# Designing a helical minibinder against a bacterial DUF4154 domain, mutant by mutant

Target, a bacterial DUF4154 domain-containing protein (possibly one domain of a longer chain): MAVVDGQSGAKSRARNCAIALFAVANVLAMALAQNYKEAEVKAAFLYHFTGYVEWPDSAFESNSSPFVIGVLGKSEVHSSLQSVVRGKDWHGRAFVVKRVDTAKEMRECHVLFVAGAEAKRLPQILEILDDAPVLTVGESEGFAQKGGMINFFIEQNRVRFEINPDAAKRAHLTISSKLLNLARVVRQ

Starting binder, a 68-residue minibinder: SKEQERALLEISLVAKIRLYEANDMLKKGVESDGKVSKNERYWIKILKKDMRATKKQIEEIEEKLANL

Structure prediction before any mutation:
């Protein structure tokens, strides 16, 4: 009985391997594109939040000192932020976008974006900042409930945000009521 | 391939639409009560400029998709 010869079986397995490799490549491409899409939107929000928040004069060393946006952890938001702020200023101050890691670097920020992988460090980050006027922004469940000020989340395939206004108030940051109206407000 | 090019263009299109929507939401939020401060007018000008640039990018992607 001539069943399936070895050549027929080999062609079928080779085709199935090619199909599986193609499927994996497409899943990876979709995941990368989703991450890139979200990071670009988050960077735009981070930049525009700076127009809805007031920092006390004490947050600035001089009339010419820069407006600092720090990124804690590895994130595509860093490169997207650099692109978004290029050629722009904050009330005459140059934007500086930088990766940060040390306590000193975190306290020097006006905005601190905490990448999702660093979310477990939030208690330590809040202790380091000690209510310094640094706008803390995260992208992980519970960030705002645990004392962060702004947190990104996904709703209906859109980037949305929640705000803990009490946390911002403790740090002497004033958030526009118009921004609060766009947010899911979190009370501690 | 044309299939791969189409997929990348469609992904880029969604990304730019989401960016446009995010900026539009912020702009409309500032304008919601009709009382626009001098600082808010400054930031709305920046938002409008960014939205125009993004709209142009959307149109460029749509044209590329139409020509595949």

The site on the target is mostly helical. Helical residues between 26 and 52 supply much of it: Asn26, Met30, Ala33, Gln34, Lys37, Glu38, Glu40, Val41, Phe45, Tyr47, His48 and Tyr52. Lys178 and Leu182 come from a helical stretch much later in the chain, Arg158 and Phe161 from strands, and Lys88, Trp90 and His91 from a loop. The result is a greasy surface with a good deal of positive charge around it.

The starting binder lays two helices on this surface. In helix 1, Met25 and Leu26 sat against the target's Phe45, while Lys16 paired with Glu40 and Glu21 with Arg158. In the loop, Asp33 paired with Lys178. In helix 2, Trp43 covered Tyr47, Gly51 and Trp90, and Asp50 paired with Lys88.

Everything here, structures and outcomes alike, is a computed prediction; no binding was measured in an assay. Each mutant is compared with the reference, meaning the best design so far, and replaces it only if predicted to bind better.

## 1. V14N + R18S

With V14N + R18S, the binder's engagement with the target was likely impaired, so the starting design stayed the reference. Both positions are in helix 1. Val14 had rested on the target's Lys37, whereas Asn14 only grazed Asn157. Arg18 had lain against Arg158, with its side chain hydrogen-bonded to the backbone of Asn157; Ser18 made only slight contact with Val41 and Asn157. A plausible reason is that the shorter serine could not replace arginine's reach, but the two changes were not separated.

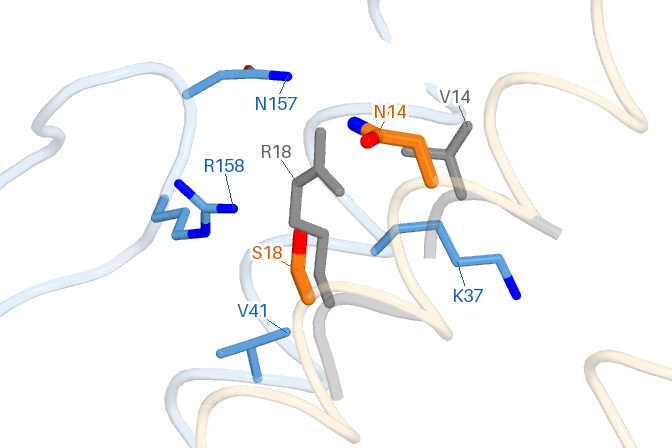
V14N + R18S with the target's Lys37, Val41, Asn157 and Arg158; the old side chains are gray, the new ones orange and the target's residues blue. Throughout, dashed lines are the polar contacts of just the one model drawn; the description keeps to bonds found in a majority of the models.

## 2. A15Y + I46M

With A15Y + I46M installed, the binder was predicted to be superior, and this mutant became the reference. Ala15, in helix 1, had touched only the target's Lys37. Tyr15 spread over Gln34, Lys37 and Glu38. In helix 2, Ile46 had packed against Tyr47, while Met46 made only light contact with Tyr47 and His48. Nearby, Ile11 picked up Met30 and Gln34, and Gln4 gained a hydrogen bond to Asn26. The larger aromatic side chain at 15 probably helped by covering more surface, though the pair was only tested together.

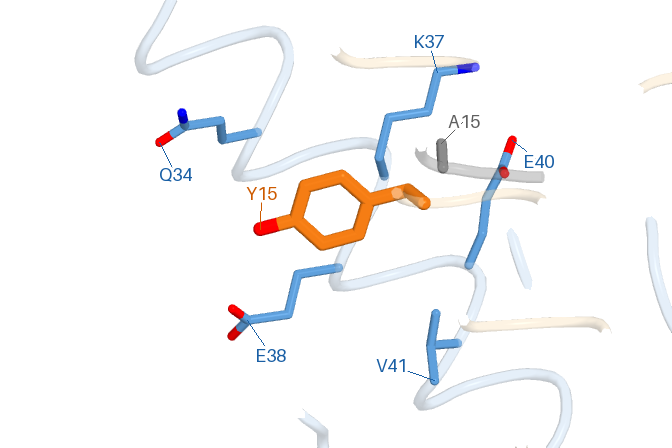
A15Y with the target's Gln34, Lys37, Glu38, Glu40 and Val41.

## 3. A7L + L47K

For A7L + L47K, binding was predicted to deteriorate sharply versus the reference, which was kept. In the reference, Ala7 of helix 1 sat on the target's Met30, and Leu47 of helix 2 sat on His48. The mutant gave no trustworthy placement of the binder, so there are no new contacts to read. Swapping a greasy leucine for a charged lysine at 47 is a reasonable suspect, but A7L came with it and could share the blame.

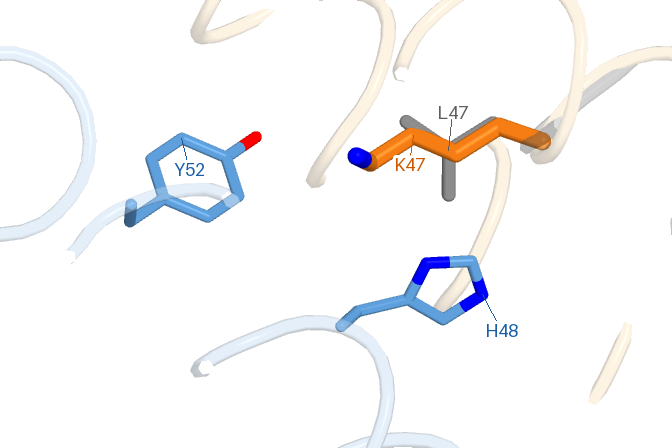
L47K with the target's His48 and Tyr52.

## 4. Q4E + A7E

The predicted effect of Q4E + A7E was that binding got stronger, and the mutant became the new reference. Both residues are near the start of helix 1. Gln4 had touched the target's Asn26 and hydrogen-bonded to it; Glu4 kept the touch but not the bond. Glu7 took over a hydrogen bond to Asn26 while holding Ala7's contact with Met30. The longer, polar side chain at 7 may therefore have added something alanine could not, though the two changes were never split.

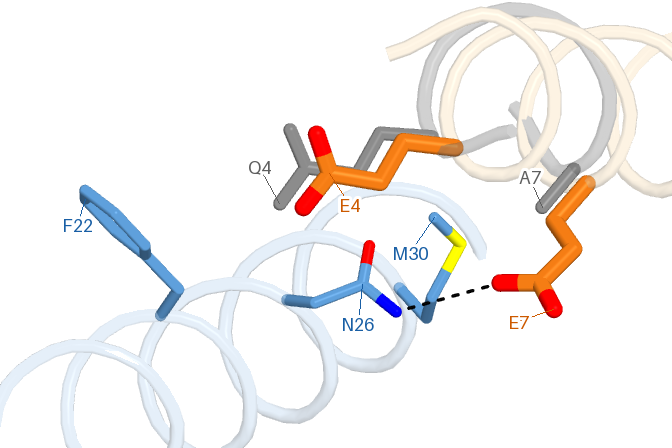
Q4E and A7E with the target's Phe22, Asn26 and Met30.

## 5. E21Y + V30D

Effect of E21Y + V30D: strongly unfavorable for predicted binding, so the reference stood. Glu21, midway along helix 1, had formed a salt bridge with the target's Arg158. Val30, at the end of that helix, had packed on Tyr52 while its backbone hydrogen-bonded to Lys178. The mutant's position on the target could not be modelled with any confidence, so the new contacts are unknown. One change removed a negative charge facing an arginine and the other put a charge where a greasy side chain had met Tyr52. Either could have hurt.

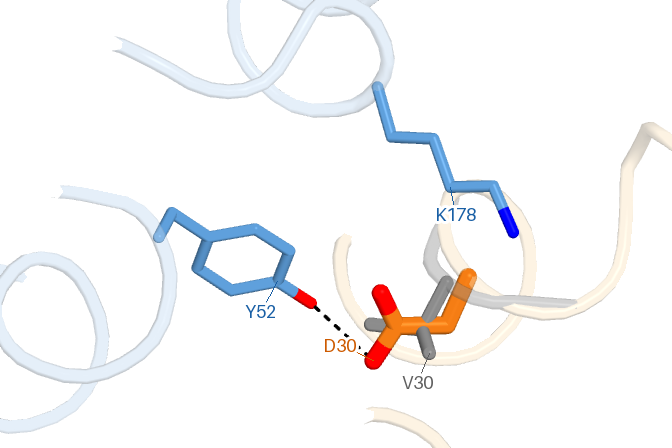
V30D with the target's Tyr52 and Lys178.

## 6. E7Q + R18Y

The short version for E7Q + R18Y: likely worse binding, and no change of reference. Gln7 still sat on the target's Met30 but lost Glu7's hydrogen bond to Asn26. Tyr18 still lay against Asn157 and Arg158 and hydrogen-bonded to Arg158, but Arg18's side-chain bond to the backbone of Asn157 was gone. Tyrosine also removed a positive charge from beside Arg158, which might have been expected to help. The lost hydrogen bonds are a possible reason for the decline, but the contacts do not settle which change mattered.

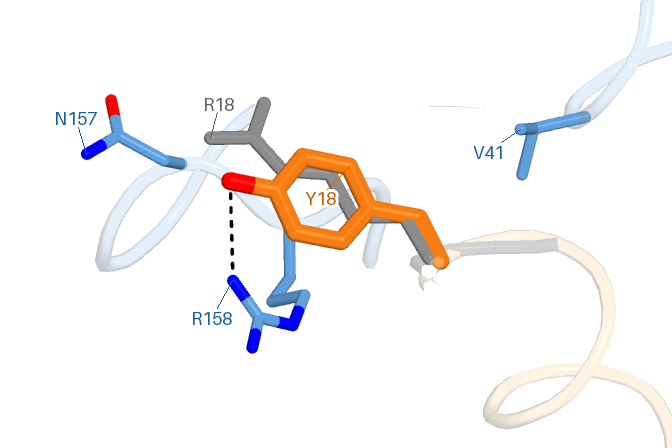
R18Y with the target's Val41, Asn157 and Arg158.

## 7. R18D

If the binder took on R18D, its engagement with the target was likely to be badly impaired, and the reference was retained. This was a single change, so the predicted loss belongs to it alone. Asp18 stayed against the target's Arg158, formed a salt bridge with Arg160 and used its side chain to hydrogen-bond to the backbone of Val159. It gave up Arg18's contact with Asn157, including the bond to that residue's backbone. On charge alone, an acid beside two arginines looks sensible, so the contacts do not really explain the size of the drop.

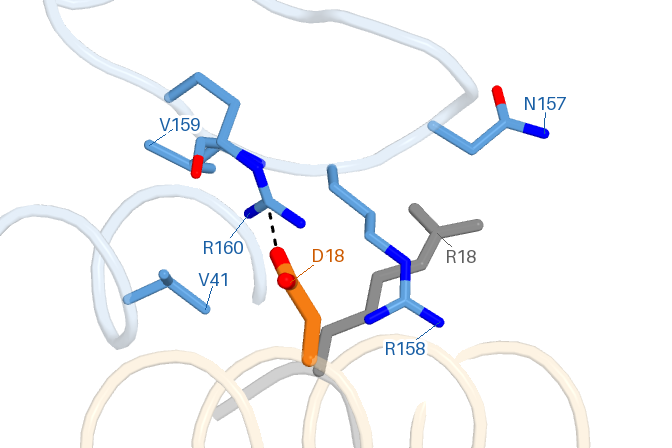
R18D with the target's Val41, Asn157, Arg158, Val159 and Arg160.

## 8. L8Q + W43F

With L8Q + W43F installed, the binder was predicted to be inferior, and the reference held. Leu8 of helix 1 had packed on the target's Met30; Gln8 had no lasting contact with the target. In helix 2, Trp43 had covered Tyr47, Gly51 and Trp90. Phe43 kept the first two and reached Thr50, but let go of Trp90. Some new contacts appeared around His91 and Asp89, while Asp50 lost its hydrogen bond to His48. The likeliest reading is a loss of greasy contact, from a polar residue at 8, a smaller ring at 43, or both.

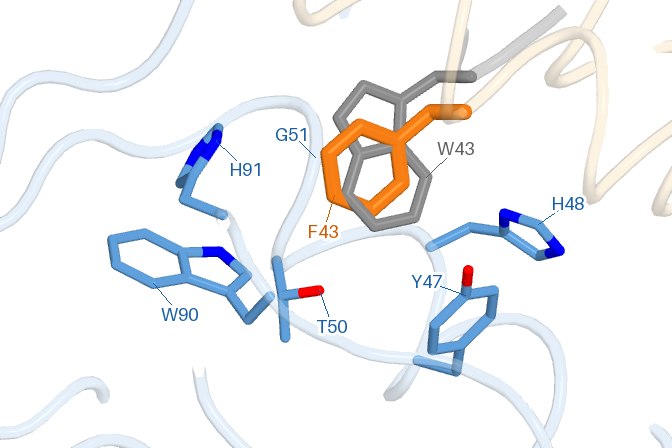
W43F with the target's Tyr47, His48, Thr50, Gly51, Trp90 and His91.

## 9. R18Y + D33K

For R18Y + D33K, binding was predicted to fall far below the reference, which stayed in place. Tyr18 made the same contacts as in the earlier R18Y mutant: Asn157, and Arg158 with a hydrogen bond. The new element was in the loop, where Asp33 had formed a salt bridge with the target's Lys178 and Lys33 found no stable partner. Putting a positive charge near a lysine should repel rather than attract, which probably contributed, although R18Y was present too.

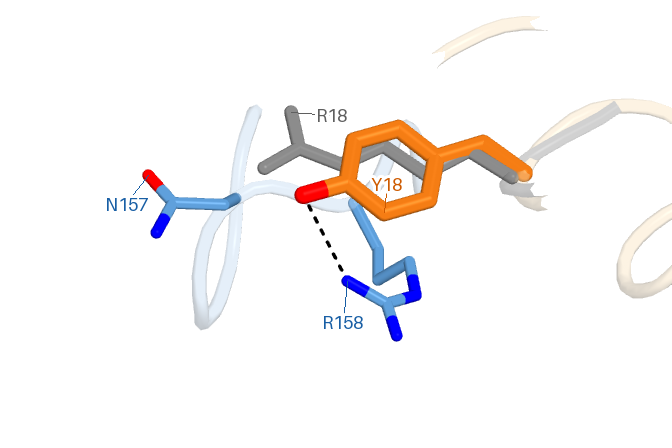
R18Y with the target's Asn157 and Arg158.

## 10. L19R + L26Y

The predicted effect of L19R + L26Y was that binding got much weaker, and the reference did not move. Leu19 had packed on the target's Val41. Leu26 had sat among Phe45, His48 and Tyr52, with its backbone hydrogen-bonded to Tyr52. No reliable arrangement of this mutant on the target emerged, so what replaced those contacts is unknown. A charged arginine facing a valine, and a bulkier ring in a spot filled by leucine, are both plausible causes that this mutant cannot tell apart.

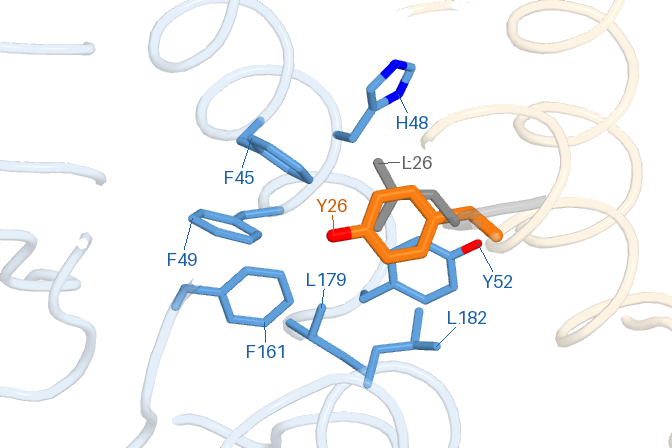
L26Y with the target's Phe45, His48, Phe49, Tyr52, Phe161, Leu179 and Leu182.

## 11. E4D + E7I

Effect of E4D + E7I: unfavorable for predicted binding, with the reference unchanged. Asp4, one carbon shorter than Glu4, only brushed the target's Asn26. Ile7 kept the contact with Met30 but, having no polar group, could not make Glu7's hydrogen bond to Asn26. Both changes thus weakened the link to Asn26, a fair though unproven explanation for the result.

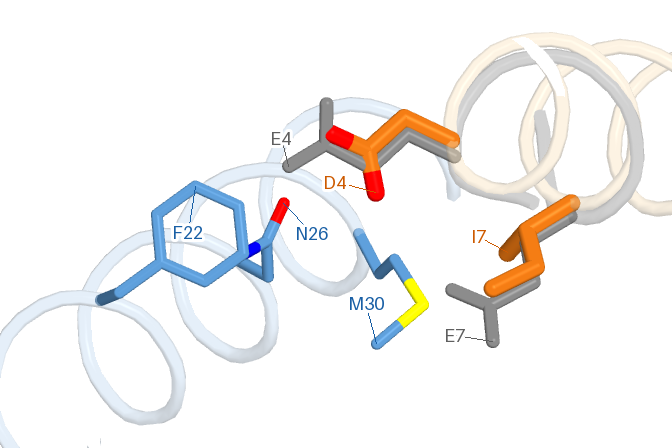
E4D and E7I with the target's Phe22, Asn26 and Met30.

## 12. V30L

The short version for V30L: likely better binding, and the mutant became the reference. It was a lone change, so the predicted gain is its own. Leu30 still packed on the target's Tyr52, and its backbone still hydrogen-bonded to Lys178 while adding a second hydrogen bond, to Tyr52. Leucine is slightly larger than valine and just as greasy, which probably suits this spot beside an aromatic ring.

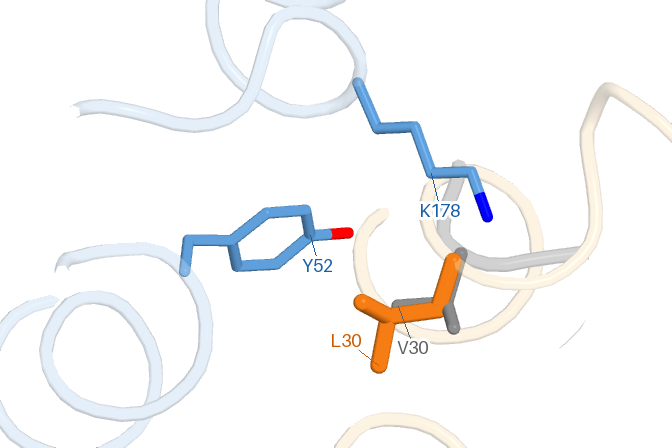
V30L with the target's Tyr52 and Lys178.

## 13. N39Q + M46Q

If the binder took on N39Q + M46Q, its engagement with the target was likely to be about preserved, so the reference was kept. Both positions are in helix 2. Asn39 had hydrogen-bonded to the target's His91; Gln39 merely lay against it. Met46, which in this reference rested on Lys88, gave way to a glutamine that lightly touched Tyr47 and His48. Tyr42 gained a side-chain hydrogen bond to the backbone of Asp89. That gain may have offset the small losses.

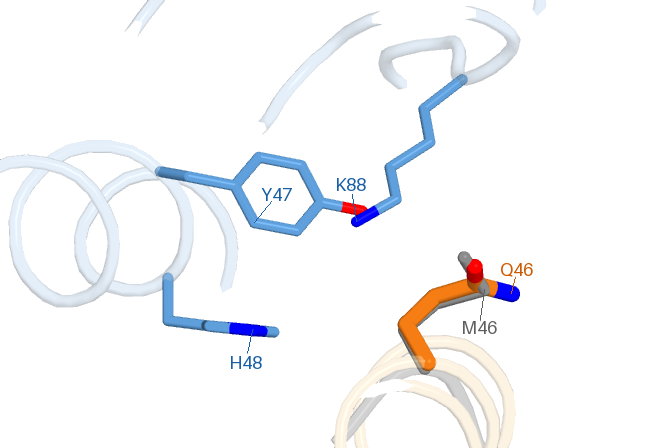
M46Q with the target's Tyr47, His48 and Lys88.

## 14. D33E

With D33E installed, the binder was predicted to be roughly equivalent, and the reference stayed. Asp33's salt bridge with the target's Lys178 was no longer seen, but Glu33 still lay against that lysine and hydrogen-bonded to Asn181. The backbone of neighboring Ser32 also bonded to Lys178. Since glutamate keeps the negative charge, it probably remained compatible with the lysine.

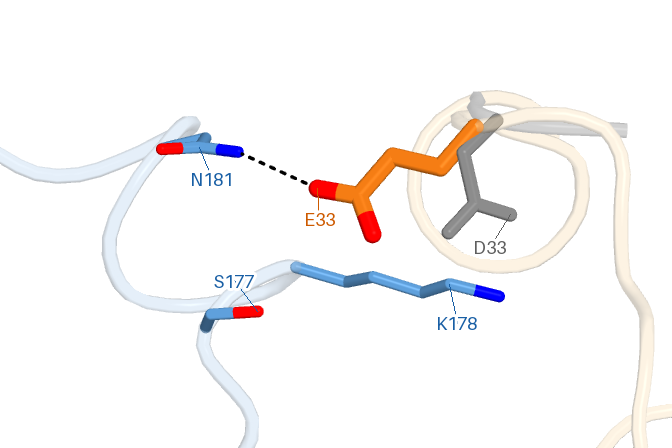
D33E with the target's Ser177, Lys178 and Asn181.

## 15. E4L

For E4L, predicted binding held about steady versus the reference, which was not replaced. Glu4 had been making only faint contact with the target's Asn26 and Met30, and Leu4 settled against Asn26. Little was at stake in the old contacts, which probably explains why trading a charge for a greasy side chain mattered so little.

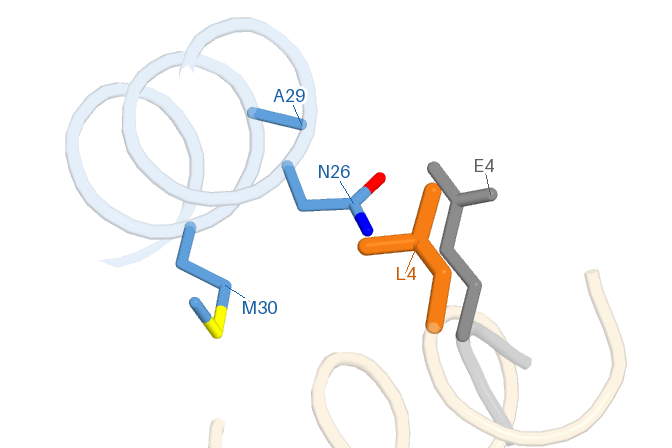
E4L with the target's Asn26, Ala29 and Met30.

## 16. Y15W + N23D

The predicted effect of Y15W + N23D was that binding got neither clearly stronger nor clearly weaker, so the reference remained. Trp15 held on to the target's Lys37 and Glu38, added Val41, and exchanged packing on Gln34 for a hydrogen bond to it. Asp23, like Asn23, only skimmed Ala44 and His48. One large aromatic residue replaced another at 15, so a similar result is unsurprising.

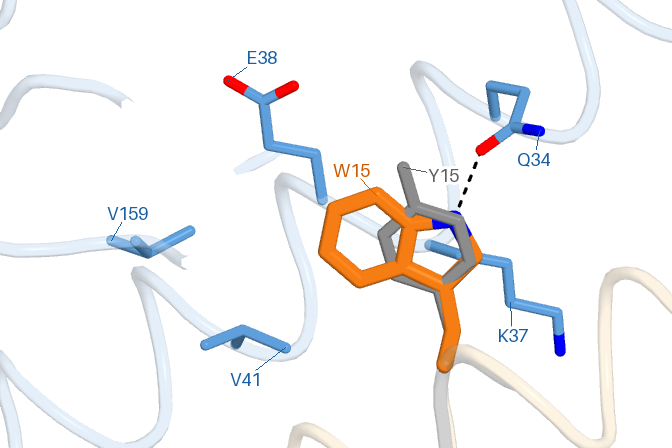
Y15W with the target's Gln34, Lys37, Glu38, Val41 and Val159.

## 17. E4N

Effect of E4N: about neutral for predicted binding, and the reference carried on. Asn4 formed a hydrogen bond to the target's Asn26 where Glu4 had made only faint contact. The extra bond brought no clear predicted benefit, and the contacts alone do not say why.

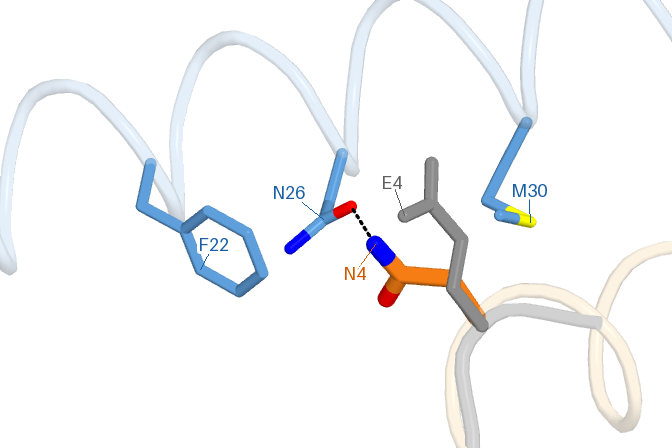
E4N with the target's Phe22, Asn26 and Met30.

## 18. L8V + G29S

The short version for L8V + G29S: likely much worse binding, with the reference kept. The binder was also modelled in a different pose, so contacts cannot be matched one for one. Val8 lost Leu8's hold on the target's Met30. Gly29 had skimmed Tyr52, Lys178 and Leu182, while Ser29 skimmed Arg158 and Val159. Valine's shorter side chain, or a side chain where glycine had none, might have upset the fit, but the mutant does not say which.

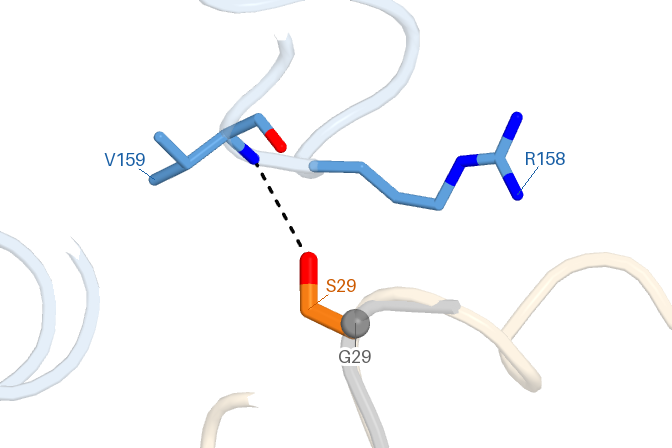
G29S with the target's Arg158 and Val159, the old binder laid onto the new pose.

## The best design overall

The best design was the reference set by V30L. It carries Q4E, A7E, A15Y, I46M and V30L, is predicted to bind far better than the starting binder, and has a confidently modelled interface.

Best design: SKEEERELLEISLVYKIRLYEANDMLKKGLESDGKVSKNERYWIKMLKKDMRATKKQIEEIEEKLANL

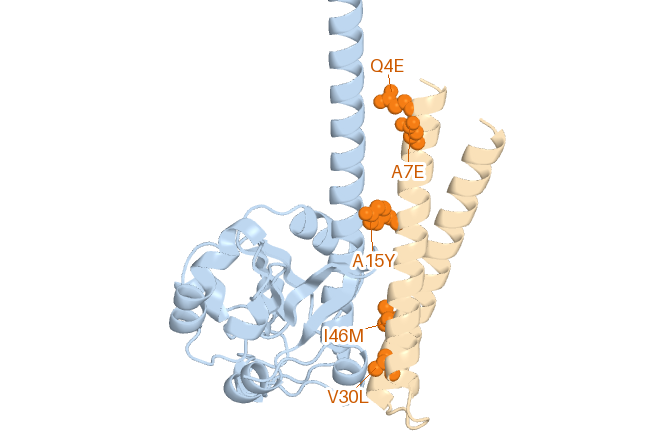
The whole complex, with the target in pale blue, the binder in pale orange and the side chains that differ from the start shown as orange spheres.

## What this target wants from a binder

The predictions favor a greasy stripe along helix 1. Leu8 and Ile11 meet the target's Met30, Leu19 meets Val41, and Ala22, Met25 and Leu26 line up on Phe45. Polar, charged or reshaped replacements at 8, 19 and 26 all appeared in mutants that fared worse, though always alongside another change. Position 30 gives the cleanest lesson: leucine beat valine next to Tyr52 by itself.

At 15, favor a large aromatic; tyrosine and tryptophan looked interchangeable over Gln34, Lys37 and Glu38. At 7, glutamate is the best choice so far, while leucine, glutamine and isoleucine all came in losing pairs. Position 4 looks forgiving: glutamate, leucine and asparagine came out alike, and aspartate fell short only in company with E7I.

Keep arginine at 18. Serine, tyrosine and aspartate all came with worse predictions, and aspartate did so alone, despite the arginines nearby. Charge matching is thus not a sufficient guide here. It does seem to fit at 33, where either acid was acceptable facing Lys178 and a lysine came with a large predicted loss. Glu21 opposite Arg158 and Asp50 opposite Lys88 follow the same logic, with less testing.

In helix 2, keep Trp43 across Tyr47, Gly51 and Trp90, and a greasy Leu47 on His48. Positions 39 and 46 seem to tolerate glutamine. Above all, the predictions favor keeping charge out of the greasy stripe and positive charge away from Lys178.